The target is a bacteriophage protein from unclassified Burkholderia, or possibly one domain of it.

Target sequence: MWIDGIFSHYKFIDRIDSIRHRYGELSITHILEKIMSRIIWGSVNANGSINSGSKDFRVERTDTGKYVITFNTQFSVTPAVVATQNNFGDSGQSNMDGVSAPFVNAGYCQINTGDNSNKFQDRSFGFIAIGS

Starting minibinder: SESYPVLKRRMRRLLRQGFSALDRLDAVDARAAKGPTPEQRAEQQRILAEIRRLLVKYVITLRKMQRALAQQ

A model of the two together, with the target as the first chain:
């Protein structure tokens, strides 16, 4: 399920980047450099382990439903971050479970996960961070 | 402001359109492997322009989605 969301973004960006090699700097390359210069993405299990991703970040589960994602090379400015719960059969999962990114800066972000009663709960999630 | 479900549906449409354009570009490139004719070059340029427009809409929509999530 989550793969259809964030992974589709990654695949799209990768295919757009491949055009650079075929058509050079004068075609699509300047748009890519102006709009998006770097993407970090991943799928994270409820225990904080990395399921898949761009392999340029680390994850630490710091508390129940709280995950710090550290970027191996920080962005030059605060990135934009989007996240969603994946519901990979996590214990206690619900269609109403929530996810937020309360702290975002150039070097890291925090993702909070919870249940439908506003309680922190360990949940798998996907994220994408875009910046320069 | 637009709701997150509306923006998510728009993003899905943009991605489908983007992959379709990329697939069409690959098909023209394959047919033009020995060098594009003037007609094939014109088709390549039309598809590239389409991809450019989709990228702009993609970035705008992504930023709107981020704002919608931040307001929860």
């Amino acid at each position: 399920m989550w793969i259809d969301g964030i992974f589709s973004h990654y695949k799209f960006i990768d295919r757009i980047d491949s055009i650079r090699h075929r058509y050079g700097e004068l075609s699509i390359t300047h748009i890519l450099e102006k709009i998006m210069s770097r993407i970090i993405w991943g799928s994270v299990n409820a225990n904080g382990s990395i399921n898949s991703g761009s392999k340029d970040f680390r994850v630490e589960r710091t508390d129940t439903g709280k995950y710090v994602i550290t970027f191996n090379t920080q962005f030059s400015v605060t990135p934009a971050v989007v996240a969603t719960q994946n519901n990979f059969g996590d214990s206690g999962q619900s269609n109403m479970d929530g996810v937020s990114a309360p702290f975002v800066n150039a070097g890291y972000c925090q993702i909070n996960t919870g249940d439908n009663s506003n309680k922190f709960q360990d949940r798998s999630f996907g994220f994408i961070a875009i910046g320069s | 402001s637009e709701s997150y479900p509306v923006l998510k549906r728009r993003m899905r449409r943009l991605l489908r359109q983007g992959f379709s354009a990329l697939d069409r570009l690959d098909a023209v490139d394959a047919r033009a492997a020995k060098g594009p004719t003037p007609e094939q070059r014109a088709e390549q340029q039309r598809i590239l322009a389409e991809i450019r427009r989709l990228l702009v809409k993609y970035v705008i929509t992504l930023r709107k989605m981020q704002r919608a999530l931040a307001q929860q």

Every structure and every effect on binding here is computed rather than measured.

## Candidate 1

We begin with L15E, which is predicted to weaken binding. Leu15, on the binder's first helix, rests against the target's His9 and Phe12. With glutamate there, the model cannot place the binder reliably, probably because a charge is costly to bury beside an aromatic ring. The starting design remains the running best.

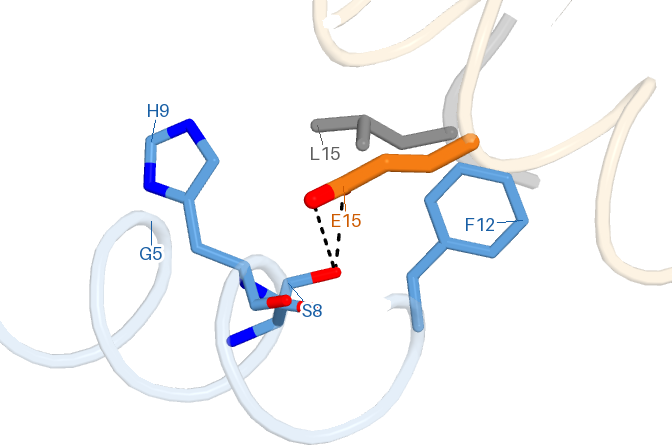
L15E near target Ser8, His9 and Phe12, with the old side chain gray, the new one orange and target residues blue. Only one of the repeated predictions is pictured each time, with dashes for its possible hydrogen bonds; only those that persist from model to model count as bonds in the text.

## Candidate 2

L22A/Y58N underperforms in silico and is dropped. The binder's Leu22 lies across target Phe12, Arg15, Ile16 and Ile19. Its Tyr58, on the second helix, hydrogen-bonds to target His9 and leans on that residue and Phe12. Shrinking both plausibly leaves gaps, but no dependable pose emerges, and we cannot separate their effects.

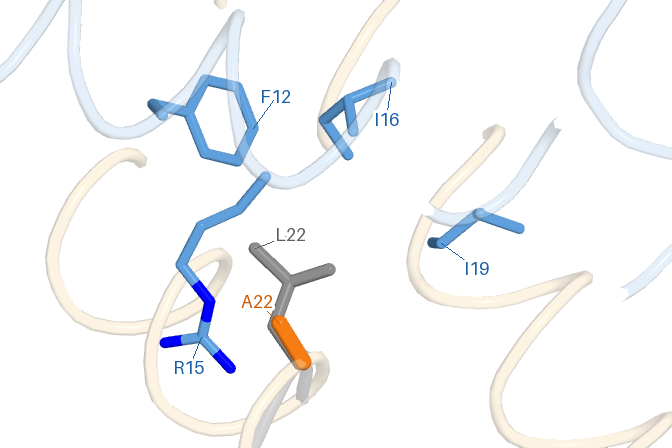
L22A, overlaid on the earlier pose, with target Phe12, Arg15, Ile16 and Ile19.

## Candidate 3

With F19N/L22V/L25I/R52I, predicted affinity is much higher. On the first helix, Asn19 trades phenylalanine's packing against target Lys11, Phe12 and Arg15 for a hydrogen bond to Arg15. Val22 covers less than leucine did, retaining target Arg15 and Ile19, while Ile25 keeps target Tyr23 but lets go of Ile19.

On the second helix, Arg52 met only the target's Ile31, whereas Ile52 reaches Ile28, Ile31 and Leu32. A nonpolar side chain seems a natural match for that greasy patch, though no single change can take the credit. All four carry forward into the new running best.

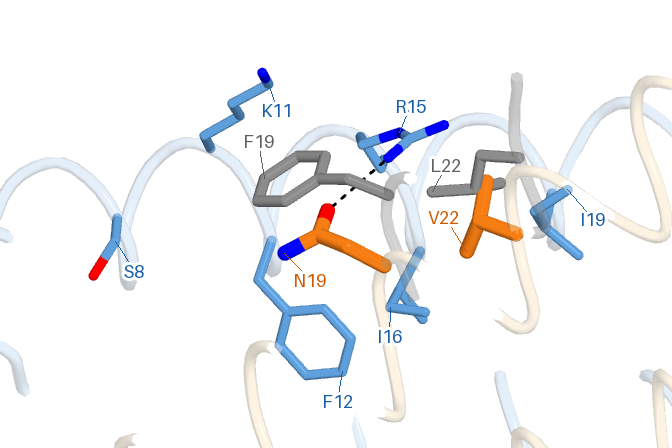
L22V and F19N beside target Phe12, Arg15 and Ile19.

## Candidate 4

M11S/Q44L is expected to be a far weaker binder, and we leave it behind. Ser11 loses methionine's contact with target His9. Leu44 still touches target Tyr23 but cannot make glutamine's hydrogen bond. The binder also shifts: its Ile25 and Leu48 leave Tyr23, while Ile25 finds target Ile19 and Leu55 finds target Phe12. Those gains apparently do not make up for the losses.

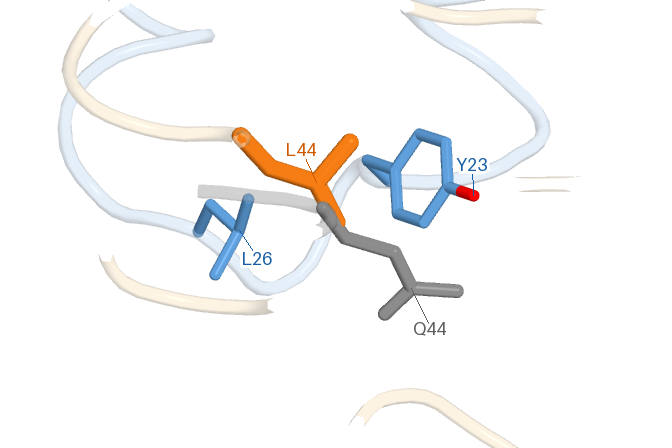
Q44L beside target Tyr23 and Leu26.

## Candidate 5

Y4V/V22I/R41L/A70L is predicted to bind much worse, so the running best stands. The binder's Tyr4 and Ala70 have no lasting contact to lose. Its Arg41, however, forms a salt bridge with target Glu25 and rests on Leu26, and leucine cannot supply that charge. Isoleucine also adds bulk at position 22. Either could matter, but the pose is too uncertain to tell.

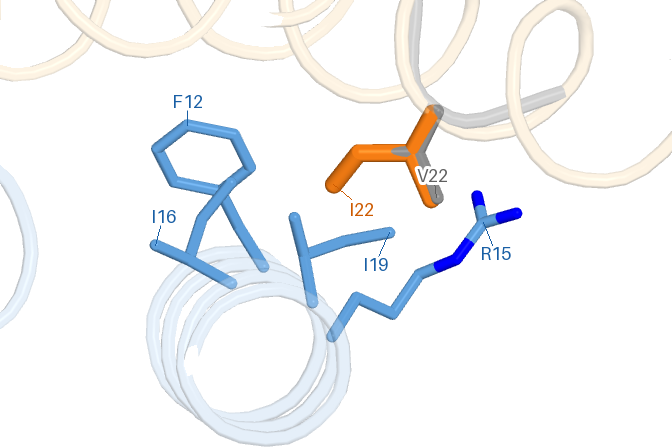
V22I, superimposed on the earlier pose, with target Phe12, Arg15, Ile16 and Ile19.

## Candidate 6

On its own, L48Y lowers predicted affinity sharply and is discarded. The binder's Leu48 fits against target Tyr23 and Ile28. With tyrosine, no reliable arrangement is found, which suggests that a large, rigid ring is more than this space can hold.

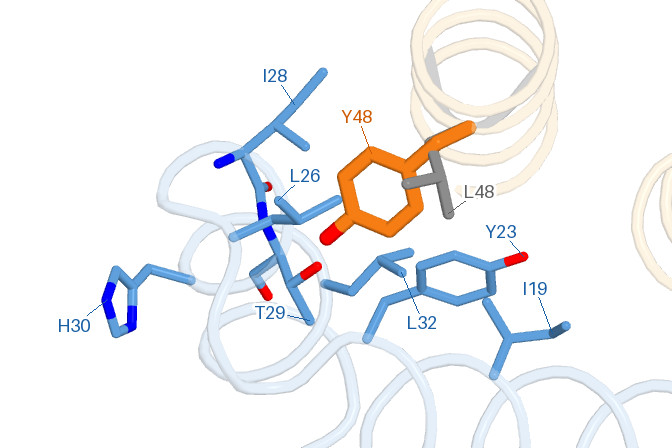
L48Y, laid over the earlier pose, among target Tyr23, Ile28 and Leu32.

## Candidate 7

Next comes I25L/Q44R/I51N/Q66R, which underperforms badly in silico and is not kept. In the running best, Ile25 and Gln44 meet target Tyr23, Ile51 grazes target Ile16 and Leu32, and Gln66 touches target Val81. Adding charged and polar groups near these largely nonpolar surfaces may be costly, but without a trustworthy pose the cause stays open.

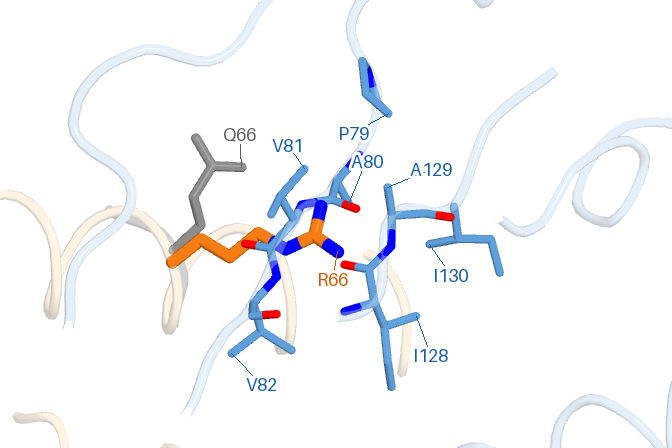
Q66R, overlaid on the earlier pose, near target Ala80, Val81 and Val82.

## Candidate 8

I51L leaves predicted affinity about the same. Leucine settles against target Ile16, which isoleucine only brushed, and the binder's Ile25 picks up target Ile19. The position seems to accept either isomer, and the added contacts bring no clear benefit. We keep Ile51.

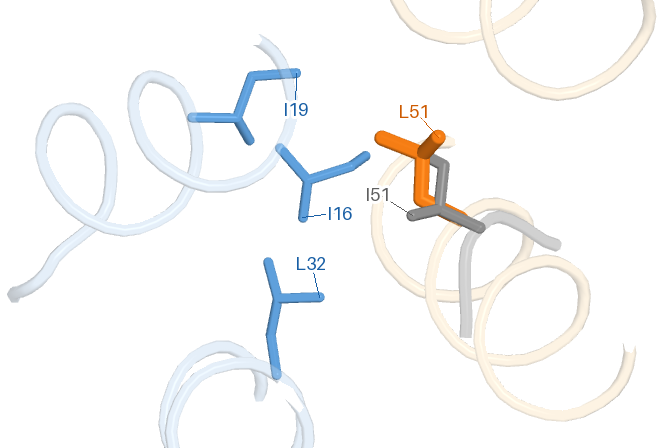
I51L with target Ile16, Ile19 and Leu32.

## Candidate 9

M11G/L15M/Y58I/R63K is predicted to weaken binding greatly, and none of it carries forward. The binder's Met11, Leu15 and Tyr58 all gather around target His9, while its Arg63 touches target Ala80. Glycine removes a side chain and tends to loosen a helix, and isoleucine lacks tyrosine's hydroxyl. The pose becomes uncertain, perhaps because so much changes around His9 at once.

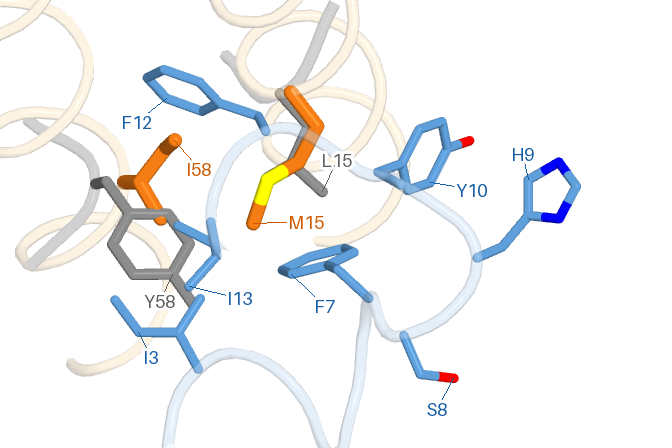
L15M and Y58I around target Ser8, His9 and Phe12.

## Candidate 10

P38A/L48I outperforms the running best in silico. Binder position 38 makes no steady contact before or after, and Ile48 meets target Tyr23 and Ile28 just as leucine did. Further along the second helix, Ile51 and Leu55 now engage target Ile16, while Gln44 loses its hydrogen bond to Tyr23. The helix may be seating more snugly, through either change or both. This becomes the running best.

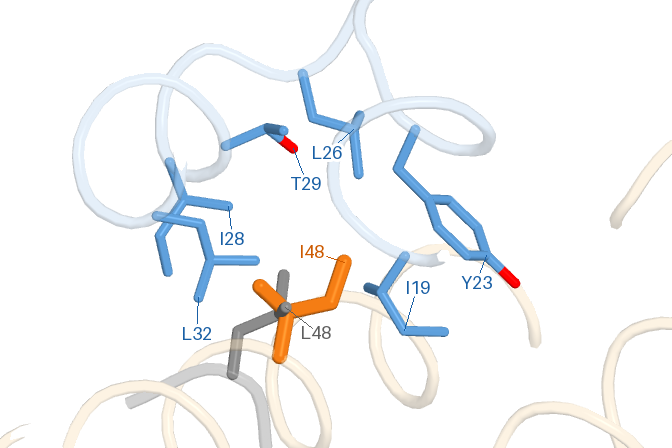
L48I beside target Tyr23 and Ile28.

## Candidate 11

I52M is expected to be a much weaker binder. Methionine reaches the same target residues, Ile28, Ile31 and Leu32, so the differences appear elsewhere. The binder's Ile48 leaves target Ile28, Ile51 leaves target Ile16, and Arg63 loses a hydrogen bond to the backbone of target Ile130, although Gln44 regains its bond to Tyr23. Compact, branched isoleucine may position the helix better than a long, flexible chain does. Ile52 stays.

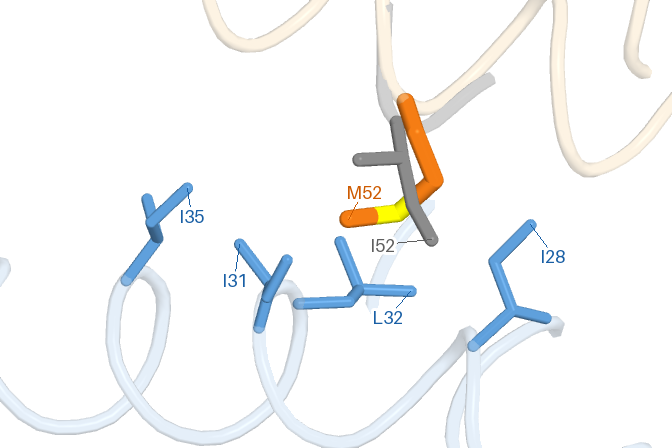
I52M against target Ile28, Ile31 and Leu32.

## Candidate 12

For V22M/Y58M, predicted affinity is far lower, and the running best holds. Methionine replaces both the small valine against target Arg15 and Ile19 and the tyrosine against target His9 and Phe12. Crowding at the first site or the missing ring and hydroxyl at the second could explain why no convincing pose forms.

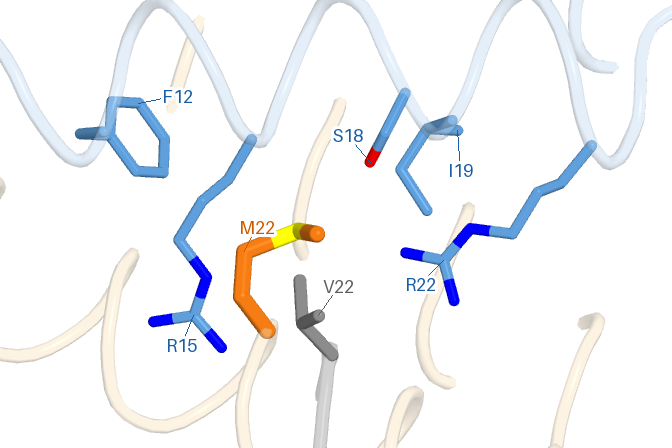
V22M near target Arg15 and Ile19.

## Candidate 13

K8R/Y58I is predicted to bind far worse and is set aside. The binder's Lys8 only skims target Gly89 and Asp90, and arginine preserves its charge. That makes the loss of Tyr58, with its hydrogen bond to target His9, the likelier reason the model cannot settle on a pose. Still, Tyr58 has not been changed alone.

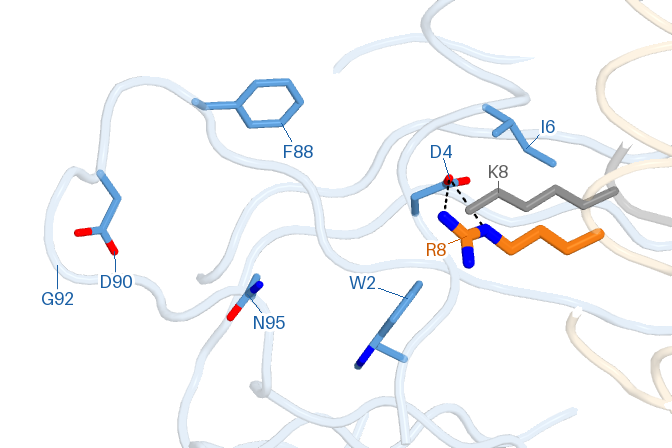
K8R near target Phe88 and Asp90.

## Candidate 14

R12W lowers predicted affinity. The binder's Arg12 has no steady partner here, and tryptophan gains one in target Ser8. Yet on the other helix, Leu55 loses target Ile16, Leu62 loses target Ile128, and Arg63 loses its hydrogen bond to the target's Ile130 backbone. A bulky addition at the edge may disturb more valuable contacts elsewhere, so we retain arginine.

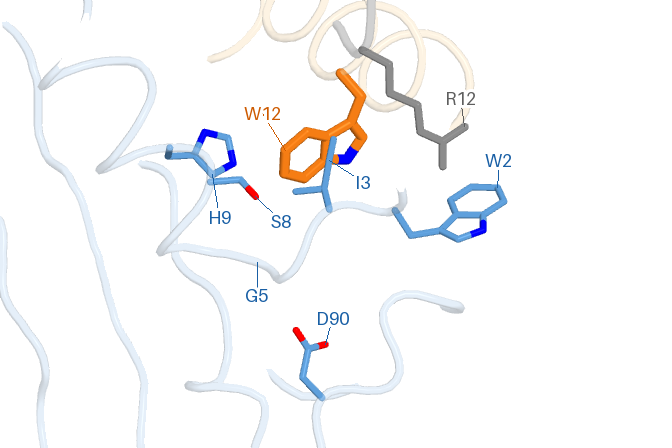
R12W near target Ser8 and His9.

## Candidate 15

Q44E makes essentially no difference to predicted binding. Glutamate lies against target Tyr23 as glutamine does, and in this background neither holds a hydrogen bond to it. Their similar shape seems to count for more than their charge. Gln44 remains.

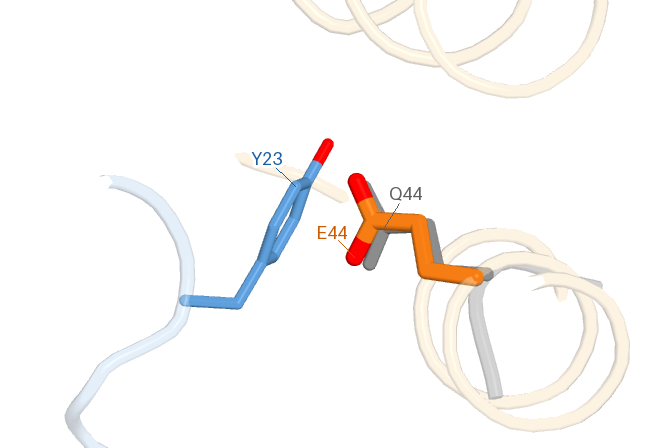
Q44E beside target Tyr23.

## Candidate 16

With L15V/V22E, we expect a far weaker binder, and neither change is adopted. Valine shortens the side chain that covers target Ser8, His9 and Phe12. Glutamate at binder position 22 might pair with target Arg15, but it also brings a charge up against Ile19. No reliable pose is available to distinguish these effects.

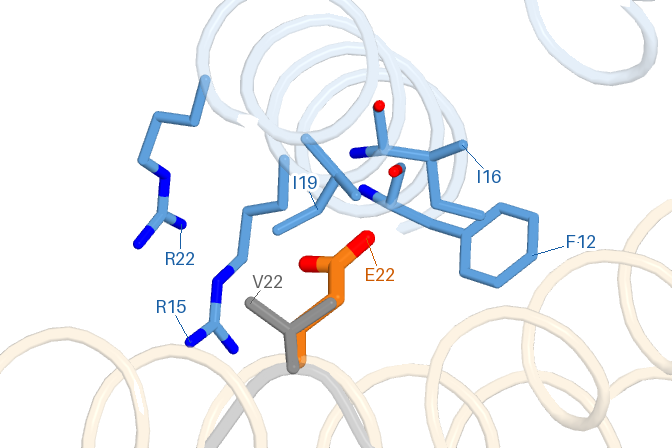
V22E, superimposed on the earlier pose, with target Arg15, Ile19 and Arg22.

## Candidate 17

D29V/L62Q falls well short in silico, leaving the running best in place. The binder's Asp29 makes a salt bridge with target Arg22 and a hydrogen bond with Tyr23, and valine can do neither. Its Leu62 sits on target Val82, Ile128 and Ile130, a nonpolar strand surface that offers little to glutamine's amide. Both mismatches could contribute to the unresolved pose.

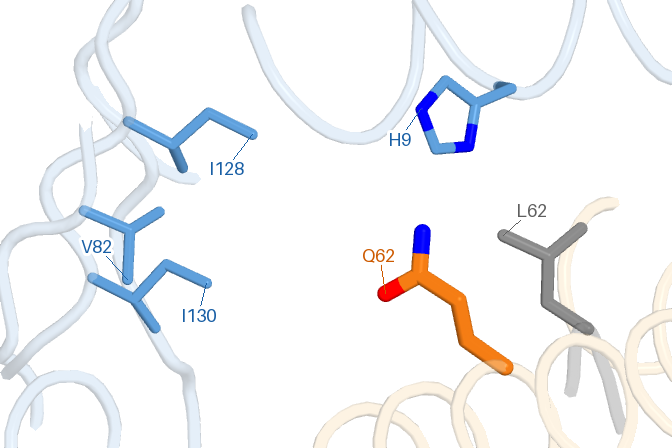
L62Q facing target Val82, Ile128 and Ile130.

## Candidate 18

Y4F/R12N/N19W/I52W is predicted to weaken binding severely and goes no further. The binder's Tyr4 and Arg12 are peripheral. The tryptophans, though, replace Asn19, which hydrogen-bonds to target Arg15, and Ile52, which nestles among target Ile28, Ile31 and Leu32. Excess bulk is a reasonable guess, although the binder cannot be placed with confidence.

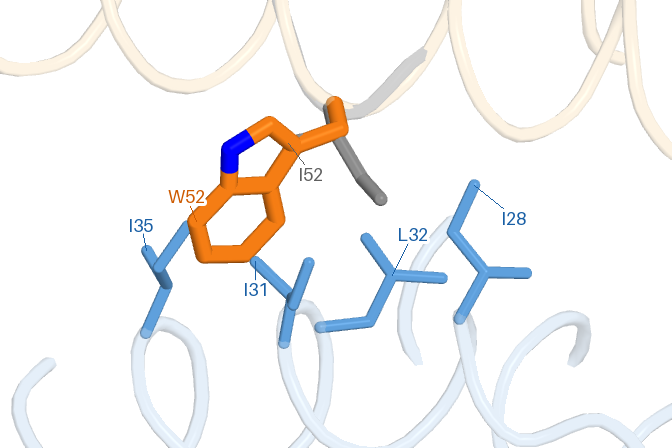
I52W, laid over the earlier pose, among target Ile28, Ile31, Leu32 and Ile35.

## Candidate 19

D26S is predicted to strengthen binding. The binder's Asp26 forms salt bridges with target Arg15 and Arg22, whereas serine only brushes Arg22. Meanwhile, the binder's Tyr58 gains contact with target Ile130. The contacts do not fully explain this result. Since the binder's Asp23 and Asp29 still pair with those arginines, another carboxylate between them may have cost more than it returned. Ser26 joins the running best.

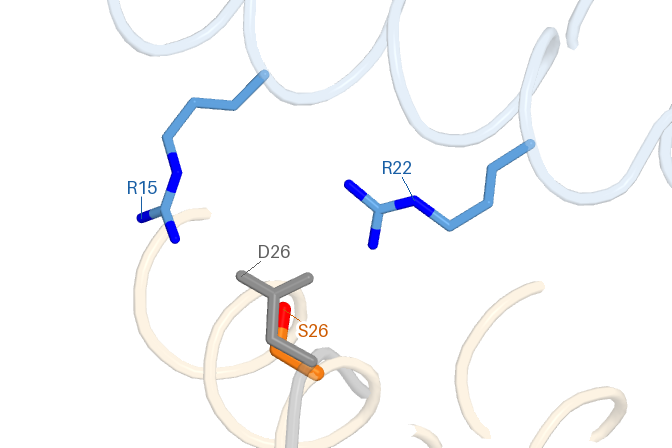
D26S beside target Arg15 and Arg22.

## What the target wants

Candidate 19 is the best design overall. It carries F19N/L22V/L25I/D26S/P38A/L48I/R52I, has a confidently modelled interface, and is predicted to bind far better than the starting design.

Final sequence: SESYPVLKRRMRRLLRQGNSAVDRISAVDARAAKGPTAEQRAEQQRIIAEIIRLLVKYVITLRKMQRALAQQ

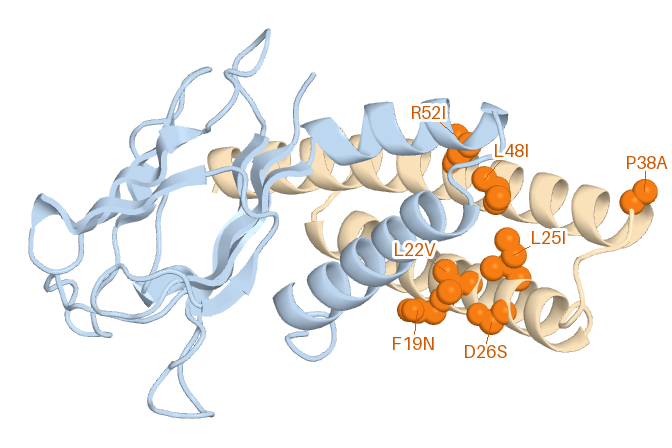
The final complex, with the target pale blue, the binder pale orange and the side chains that differ from the start as orange spheres.

The predictions favor a closely fitted nonpolar core. On the binder's second helix, that means isoleucine at 48 and 52 against the target surface running from Tyr23 to Leu32, isoleucine or leucine at 51, and Leu55 against target Phe12, Ile35 and Met36. The binder's Val59 and Leu62 extend this core onto the target's strands. On the first helix, Leu15 covers target His9 and Phe12, Val22 meets target Ile19, and Ile25 meets target Tyr23. The binder's Tyr58 offers target His9 both a ring and a hydroxyl, and every candidate that replaces it fares worse, though always alongside other changes.

Around that core, the favored design places polar partners selectively. Binder Asn19 and Asp23 serve target Arg15, Asp29 serves target Arg22 and Tyr23, Arg41 pairs with target Glu25, and Arg12 now pairs with target Asp4. Binder position 26 does better with serine than with aspartate, and 44 accepts glutamine or glutamate.

The clearest things to avoid in the binder are a negative charge at 15, a large ring at 12 or 48, and methionine at 52. Against this target, the predictions favor side chains that let both helices sit well together, even at the price of a salt bridge.